Side-chain swaps in a minibinder against an IrrE N-terminal-like domain-containing protein from Micrococcaceae

The surface that the binder covers on this IrrE N-terminal-like domain-containing protein is mostly helical, with nonpolar and aromatic side chains, several arginines and a stretch of the N-terminal loop. The binder is a three-helix miniprotein of 63 residues. All structures and binding outcomes described here are predicted by computation, and none is measured.

Target sequence: MMGMDLDAVAEHLGVEVTYGCPEVGHWGDYDALAHRITLLPRLGAAQHRSTYSHELGHSLYRHERSTARAEREASHAAHWLTIPLCGFLRAVQENDSMQAVAHDLGVMPADVKAYARRFEVLHGC

Starting binder: MSEFDKLLAYLASEGGFSNKELLEVMVEIAEETRGMTEEEEEEYLRKLKEKKRKEYEEKKRKQ

Structure prediction before any mutation:
């Protein structure tokens, strides 16, 4: 099963999405006062999906500051937007490597790694 | 694994929630936990998981 349509998520949340120049050193950012996400315009598909979903996580919580808690909350939400549990389980069964799983799911390998660590804790392994 | 992940994993698997329903729960969580400490949020999430579990089992029994 595929993750969510991120544009549909943005519409549901009422957040404005623009392409331009985020804060220096970042591929994207979220401005709570404006309720606006800014993304770099030429990200690769997986980079774009990873970045966009993270900023949507911030917008879901309306984070005003990038605290450690805020980043964790945004990251956890982002993974549920992009990697449904059944889709993750299927991808792991169908693929032999983390890179292949990431390719199957359309996300970055780091997203798969972080998700897998959390999933392992849930299953008690 | 966070209490957030445990709840959503339950909803997505045994709860049968669609992507739209999961998104709606995530919005509810974000709105309800605003201003809570991490400890308060964890307790809220544990209670919410149990509430959703009871609701799902009750609906299933009525069918």
């Amino acid at each position: 099963m595929m993750g969510m349509d991120l544009d549909a998520v943005a519409e549901h949340l009422g957040v404005e999405v623009t392409y331009g120049c985020p804060e220096v050193g970042h591929w994207g950012d979220y401005d709570a006062l404006a309720h606006r996400i800014t993304l770099l315009p030429r990200l690769g598909a997986a980079q774009h999906r990873s970045t966009y979903s993270h900023e949507l996580g911030h917008s879901l919580y309306r984070h005003e500051r990038s605290t450690a808690r805020a980043e964790r909350e945004a990251s956890h939400a982002a993974h549920w937007l992009t990697i449904p549990l059944c889709g993750f389980l299927r991808a792991v069964q169908e693929n032999d490597s983390m890179q292949a799983v990431a390719h199957d799911l359309g996300v970055m390998p780091a997203d798969v790694k972080a998700y897998a660590r959390r999933f392992e804790v849930l299953h008690g392994c | 694994m966070s209490e957030f992940d445990k709840l959503l994993a339950y909803l997505a698997s045994e709860g049968g929630f669609s992507n739209k329903e999961l998104l709606e729960v995530m919005v509810e969580i974000a709105e309800e936990t605003r201003g809570m400490t991490e400890e308060e949020e964890e307790e809220y999430l544990r209670k919410l998981k149990e509430k959703k579990r009871k609701e799902y089992e009750e609906k299933k029994r009525k069918q």

In the starting model, binder helix 1 sets F4, L8 and A9 against target W80, while binder D5 links W80 to target R118. Helix 2 places L23 on target M4, V9 and H12, M26 on target L60 and W80, and A30 on target L60 and Y61. The following loop and helix 3 reach target Y61, R69 and R72. Each variant is made from the running best, initially this design, and compared with it.

The first variant, D5E with K6V, scores far below the starting design. Binder D5 hydrogen-bonds to target W80 and forms a salt bridge with R118; the longer glutamate keeps the bridge but bonds to target H76 instead. V6 settles against target L122, while binder F4 loses target A77 and binder N19 loses its bond to the backbone of target M2. Keeping the charge may not be enough when the reach changes.

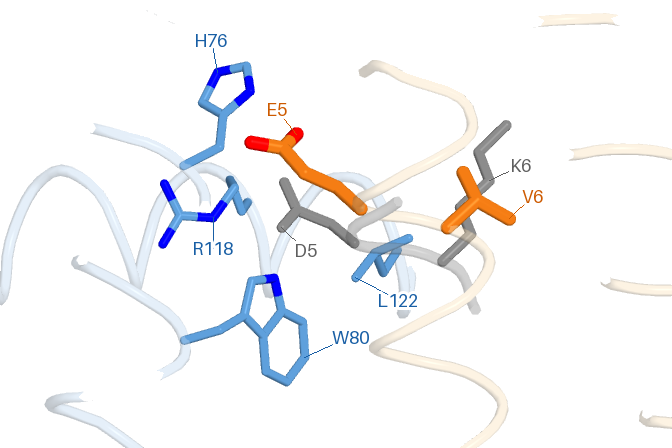
Binder swaps D5E and K6V near target H76, W80, R118 and L122, with old side chains in gray, new ones in orange and target residues in blue. The close-ups each come from a single predicted structure, whose polar contacts are dashed; a bond that most other predictions lack is treated as absent in the text.

Combining L8F, L23R, E24P and E41D is predicted to weaken binding greatly. The variant cannot be placed reliably, so its contacts are unknown. Arginine at binder position 23 would bring charge to the largely nonpolar patch around target M4 and V9, and proline could disrupt helix 2, but neither effect is isolated.

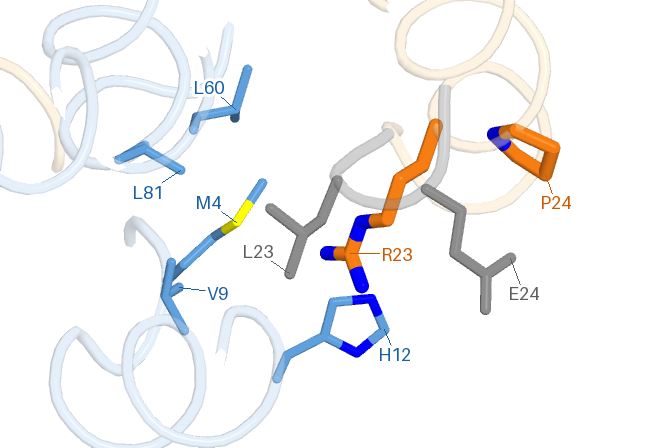
L23R and E24P, overlaid on the earlier pose, with target M4, V9, H12, L60 and L81.

With D5N and R34M, predicted affinity falls sharply. Asparagine preserves the hydrogen bond to target W80 but, being neutral, gives up the salt bridge to R118. Methionine cannot replace the hydrogen bond from binder R34 to the backbone of target Y61. Either lost polar link could account for the drop.

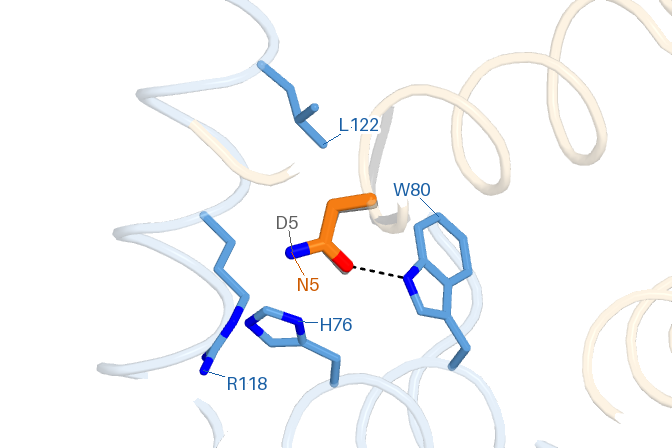
D5N among target H76, W80, R118 and L122.

A variant carrying K6M, R34Q, T37N and E41Q scores about level with the running best, which stays in place. Binder Q34 retains the bond to the target Y61 backbone, suggesting that a hydrogen-bond donor matters more here than a charge. Binder E41 pairs with target R69 but lies near the like-charged E73, whereas Q41 hydrogen-bonds to both, perhaps an even trade. Positions 6 and 37 have little contact before or after.

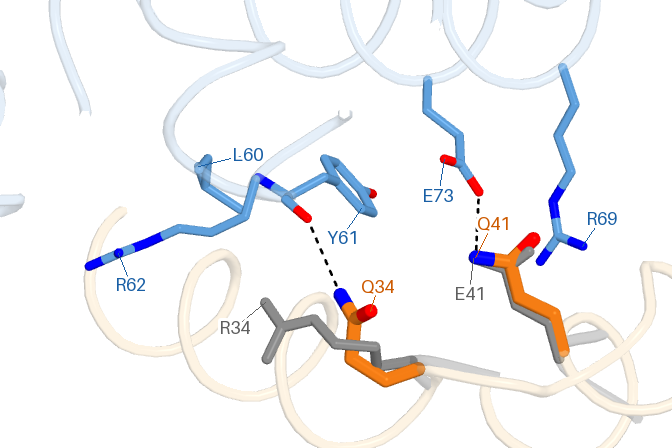
E41Q and R34Q with target L60, Y61, R62, R69 and E73.

The pair A12P and M26Q gives a much poorer predicted binder, with no dependable bound arrangement. Glutamine would put a polar amide where methionine lies against target L60 and W80. Binder position 12 only grazes W80, but proline lacks the backbone NH that a helix uses and may distort helix 1.

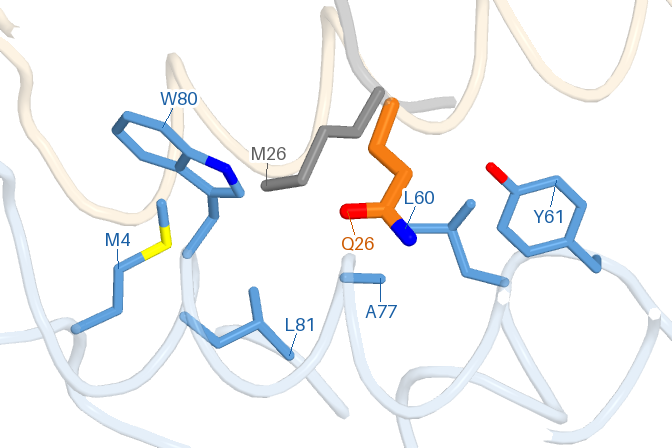
M26Q, superimposed on the earlier pose, among target M4, L60, Y61, A77, W80 and L81.

D5E together with M26F is computed to be strongly unfavorable, and the model settles on no clear binding mode. A rigid ring may fit between target L60 and W80 less well than flexible methionine. However, D5E also appears in an earlier large loss, so the cost of phenylalanine itself remains uncertain.

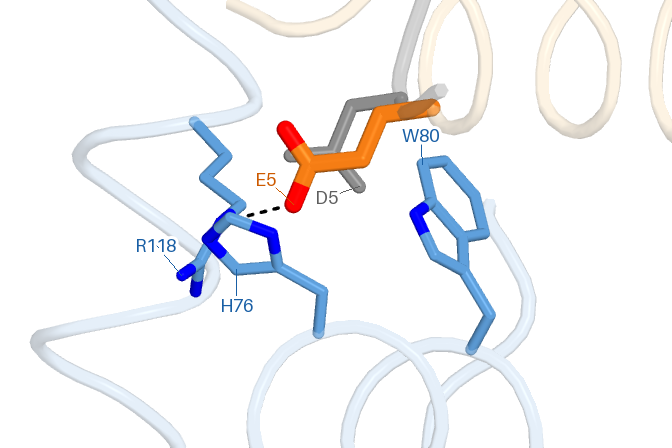
D5E beside target H76, W80 and R118.

The swaps D5N, L8N, A9G and A30L together score far below the running best. No trustworthy complex emerges. Three of them alter side chains that meet target W80, removing charge or nonpolar surface, while the fourth adds bulk where a small alanine meets target L60 and Y61.

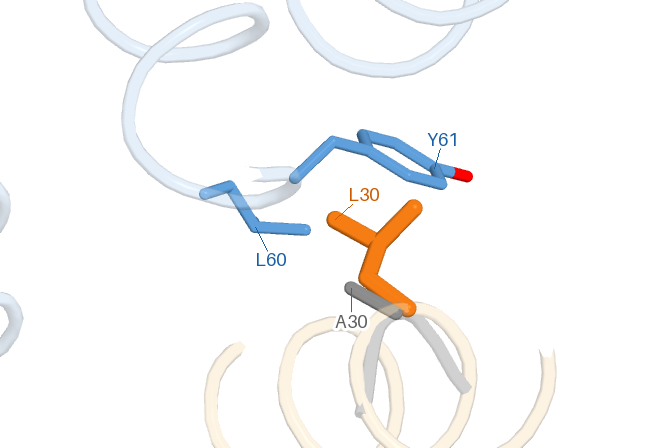
A30L, overlaid on the earlier pose, beside target L60 and Y61.

When L8S, A9V, E24K and E38A are introduced, predicted affinity falls steeply. Binder S8 still touches target W80, but V9 now lies against target L122 and H123, and binder D5 loses its bond to W80, suggesting that helix 1 has shifted. Alanine at position 38 also removes the salt bridge to target R72. K24 makes no lasting contact.

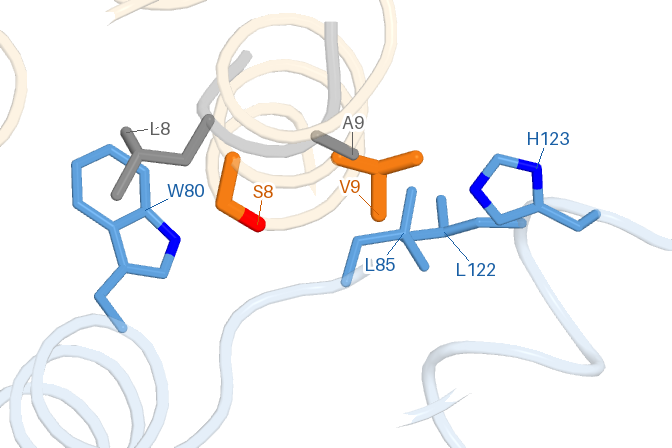
A9V and L8S with target W80, L85, L122 and H123.

M1K, L8S, N19S and A30Y make a far poorer predicted binder, whose position on the target is unresolved. The swaps add charge where binder M1 rests against target R118 and its nonpolar neighbors, shorten the side chains facing target W80 and M4, and put a large ring in place of A30. Any of these could contribute.

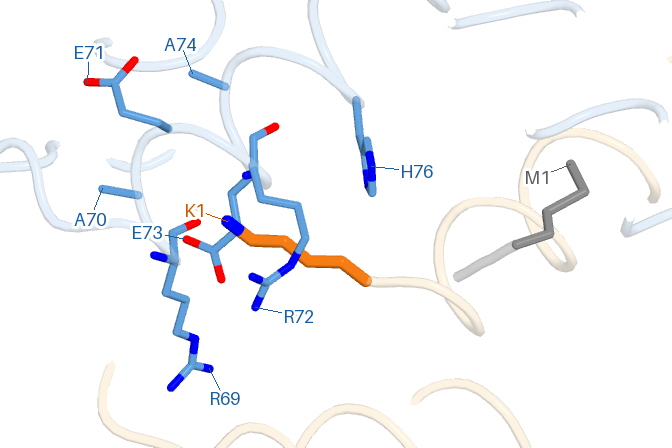
M1K, superimposed on the earlier pose, with target R69 through A74 and H76.

Swapping in R34P and M36E is predicted to weaken binding substantially. The backbone bond from binder position 36 to target R69 survives, as it needs no particular side chain. Proline, however, loses the bond to target Y61, and the salt bridge to target R72 passes from binder E38 to E41. A reshaped loop may be repositioning helix 3.

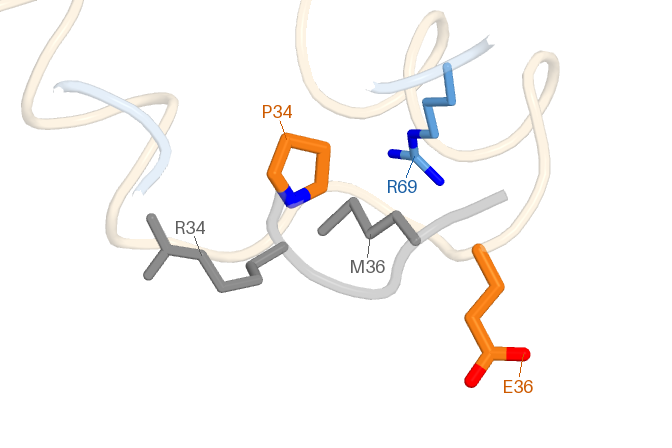
R34P and M36E near target R69, with the old binder overlaid on the new pose.

The variant with L7I, A12V, T37S and E41S scores above the running best and replaces it, so all four swaps carry forward. Binder S41 gives up the salt bridge to target R69 but also removes a negative charge near target E73. That relief may help, although the variant containing E41Q removes the same charge without a net gain. I7 has no steady contact, and V12 and S37 only brush the target. Elsewhere, binder L22 and V27 gain contact with target M4 and L60, respectively, so the benefit may come indirectly from a better-seated helix 2.

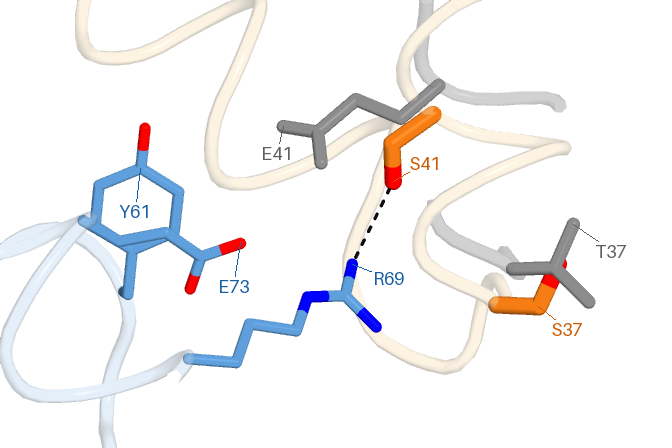
E41S and T37S with target Y61, R69 and E73.

On this new background, L8M with M26S is computed to be highly unfavorable. Binder M8 still meets target W80, as leucine does. In the running best, M26 spans target L60, A77, W80 and L81, whereas serine reaches only L60. The loss of this nonpolar filling is the likelier cause, though the two swaps are not tested apart.

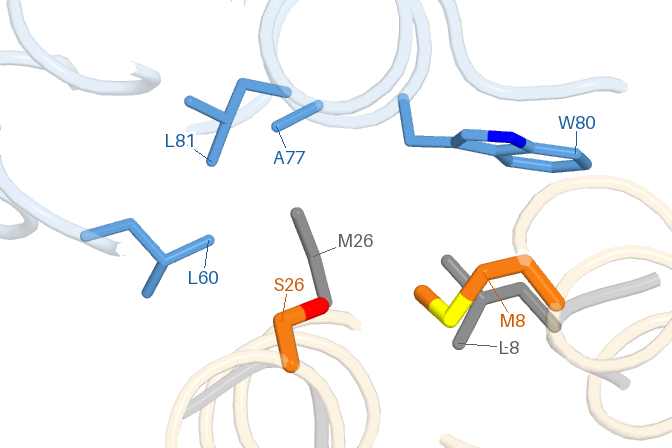
M26S and L8M with target L60, A77, W80 and L81.

For L8N with E38D, predicted affinity falls a long way. Binder N8 hydrogen-bonds to target W80, but D5 loses its own bond to that ring and A9 loses contact, as binder I7, L11 and I29 move against it. D38 forms salt bridges with both target R69 and R72. The new contacts apparently do not make up for disturbing the original arrangement around W80.

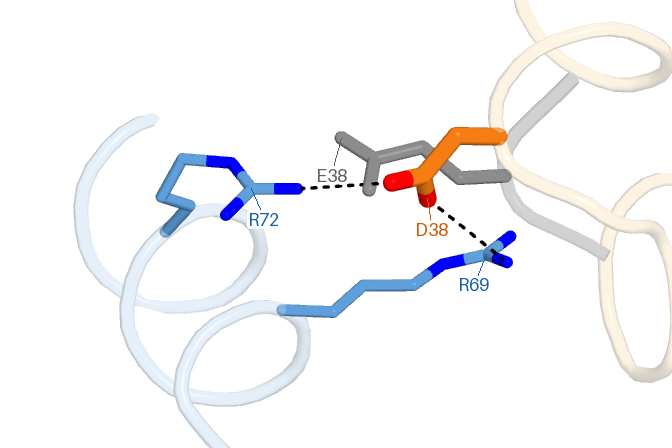
E38D beside target R69 and R72.

The set M1R, L22V, L23F and S41T scores below the running best. Binder R1 trades nonpolar contact with target F119 and L122 for a position near the like-charged R118, and the shorter V22 loses target M4. F23 extends its contacts to target L13 and L81, and T41 hydrogen-bonds to target R69. The losses at binder positions 1 and 22 may outweigh these additions.

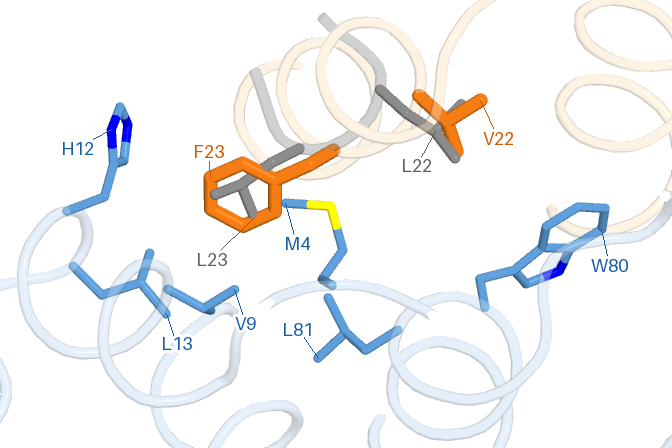
L23F and L22V among target M4, V9, H12, L13, W80 and L81.

G15A with E42D is predicted to strengthen binding, and both swaps pass into the running best. Neither position holds a steady contact with the target before or after, so direct contacts do not explain the gain. Alanine favors a helix more than glycine does and may steady helix 1. Binder R34 also loses a close like-charge approach to target R62.

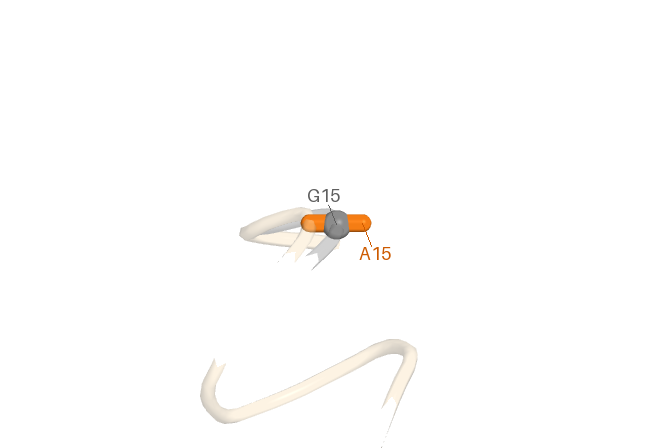
G15A on the binder, with no target residue near enough to be drawn.

Adding A30L and S41T yields a much poorer predicted binder. Leucine still meets target L60 and Y61, but binder F4 loses its contacts with target H76, A77 and W80, and binder R34 again nears the charge of target R62. T41 holds no steady contact. The extra bulk at position 30 plausibly levers part of helix 1 off the surface.

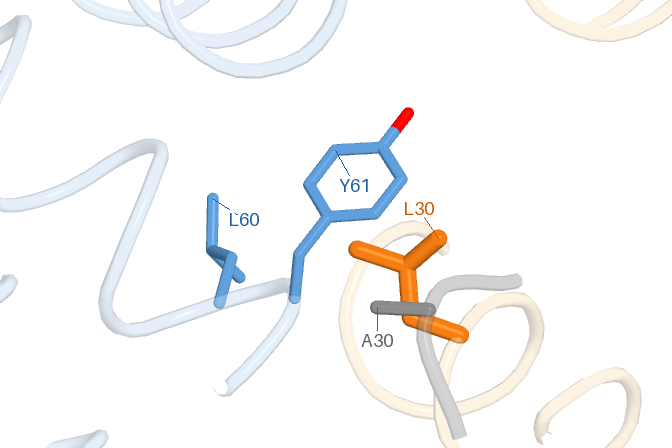
A30L beside target L60 and Y61.

A variant bearing D5M, S13Y, A30V and T33E scores far below the running best and has no reliable docked position. Methionine cannot make the polar links of binder D5 to target W80 and R118, and valine enlarges position 30. Binder positions 13 and 33 make only glancing contact beforehand, so their part is unclear.

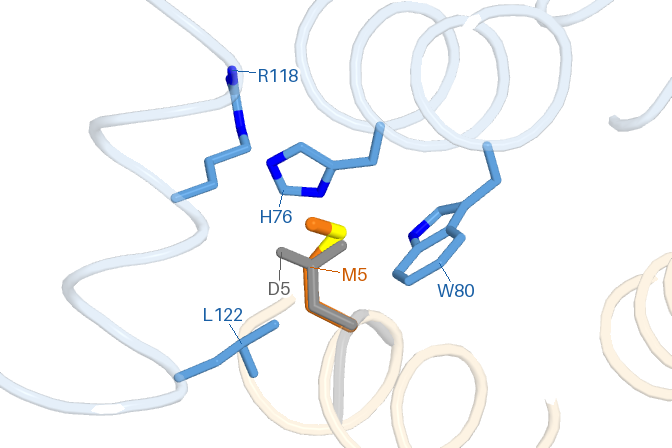
D5M with target H76, W80, R118 and L122.

The combination of L23R, E24D, S37L and E38I is predicted to weaken binding severely. Its placement is too uncertain for contacts to be read. As before, arginine replaces a leucine that suits target M4, V9 and H12, while isoleucine removes the carboxylate that pairs with target R72.

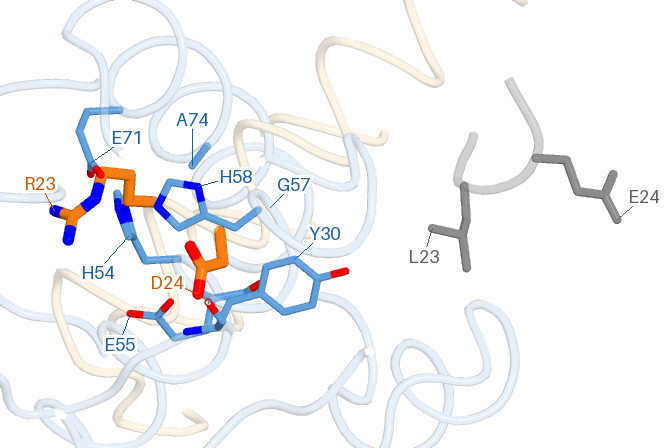
L23R and E24D, overlaid on the earlier pose, with target Y30, H54, E55, G57, H58, E71 and A74.

The best design overall carries L7I, A12V, G15A, T37S, E41S and E42D. It scores far above the starting design, and its interface is modelled with confidence.

Final binder: MSEFDKILAYLVSEAGFSNKELLEVMVEIAEETRGMSEEESDEYLRKLKEKKRKEYEEKKRKQ

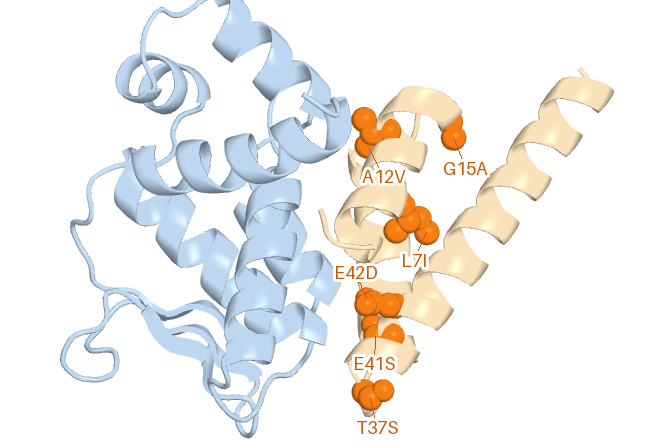
The whole final complex, with the target in pale blue, the binder in pale orange and side chains that differ from the start as orange spheres.

The predictions favor a binder that covers target W80 and the neighboring nonpolar surface with closely fitting side chains. On helix 1, these are aromatic F4, aliphatic L8 and small A9. On helix 2, L22 and L23 cover target M4, the long, flexible M26 spans target L60, A77, W80 and L81, and V27 and a small A30 meet target L60. The favored polar links are an aspartate at binder position 5 for target W80 and R118, hydrogen-bonding side chains at 19 and 34 for the backbones of target M2 and Y61, the backbone at 36 for target R69, and a glutamate at 38 for target R72.

The predictions disfavor variants with polar residues at binder positions 8 or 26, positive side chains at 1 or 23, anything tried that is larger than alanine at 30, replacements for D5 or E38, or proline in the contacting helices and loop. Because every variant combines swaps, these preferences are inferred from recurring patterns. The computed gains come from leaving the central residues intact and making modest changes around them, among them a small neutral side chain near target E73 and alanine in place of a helical glycine.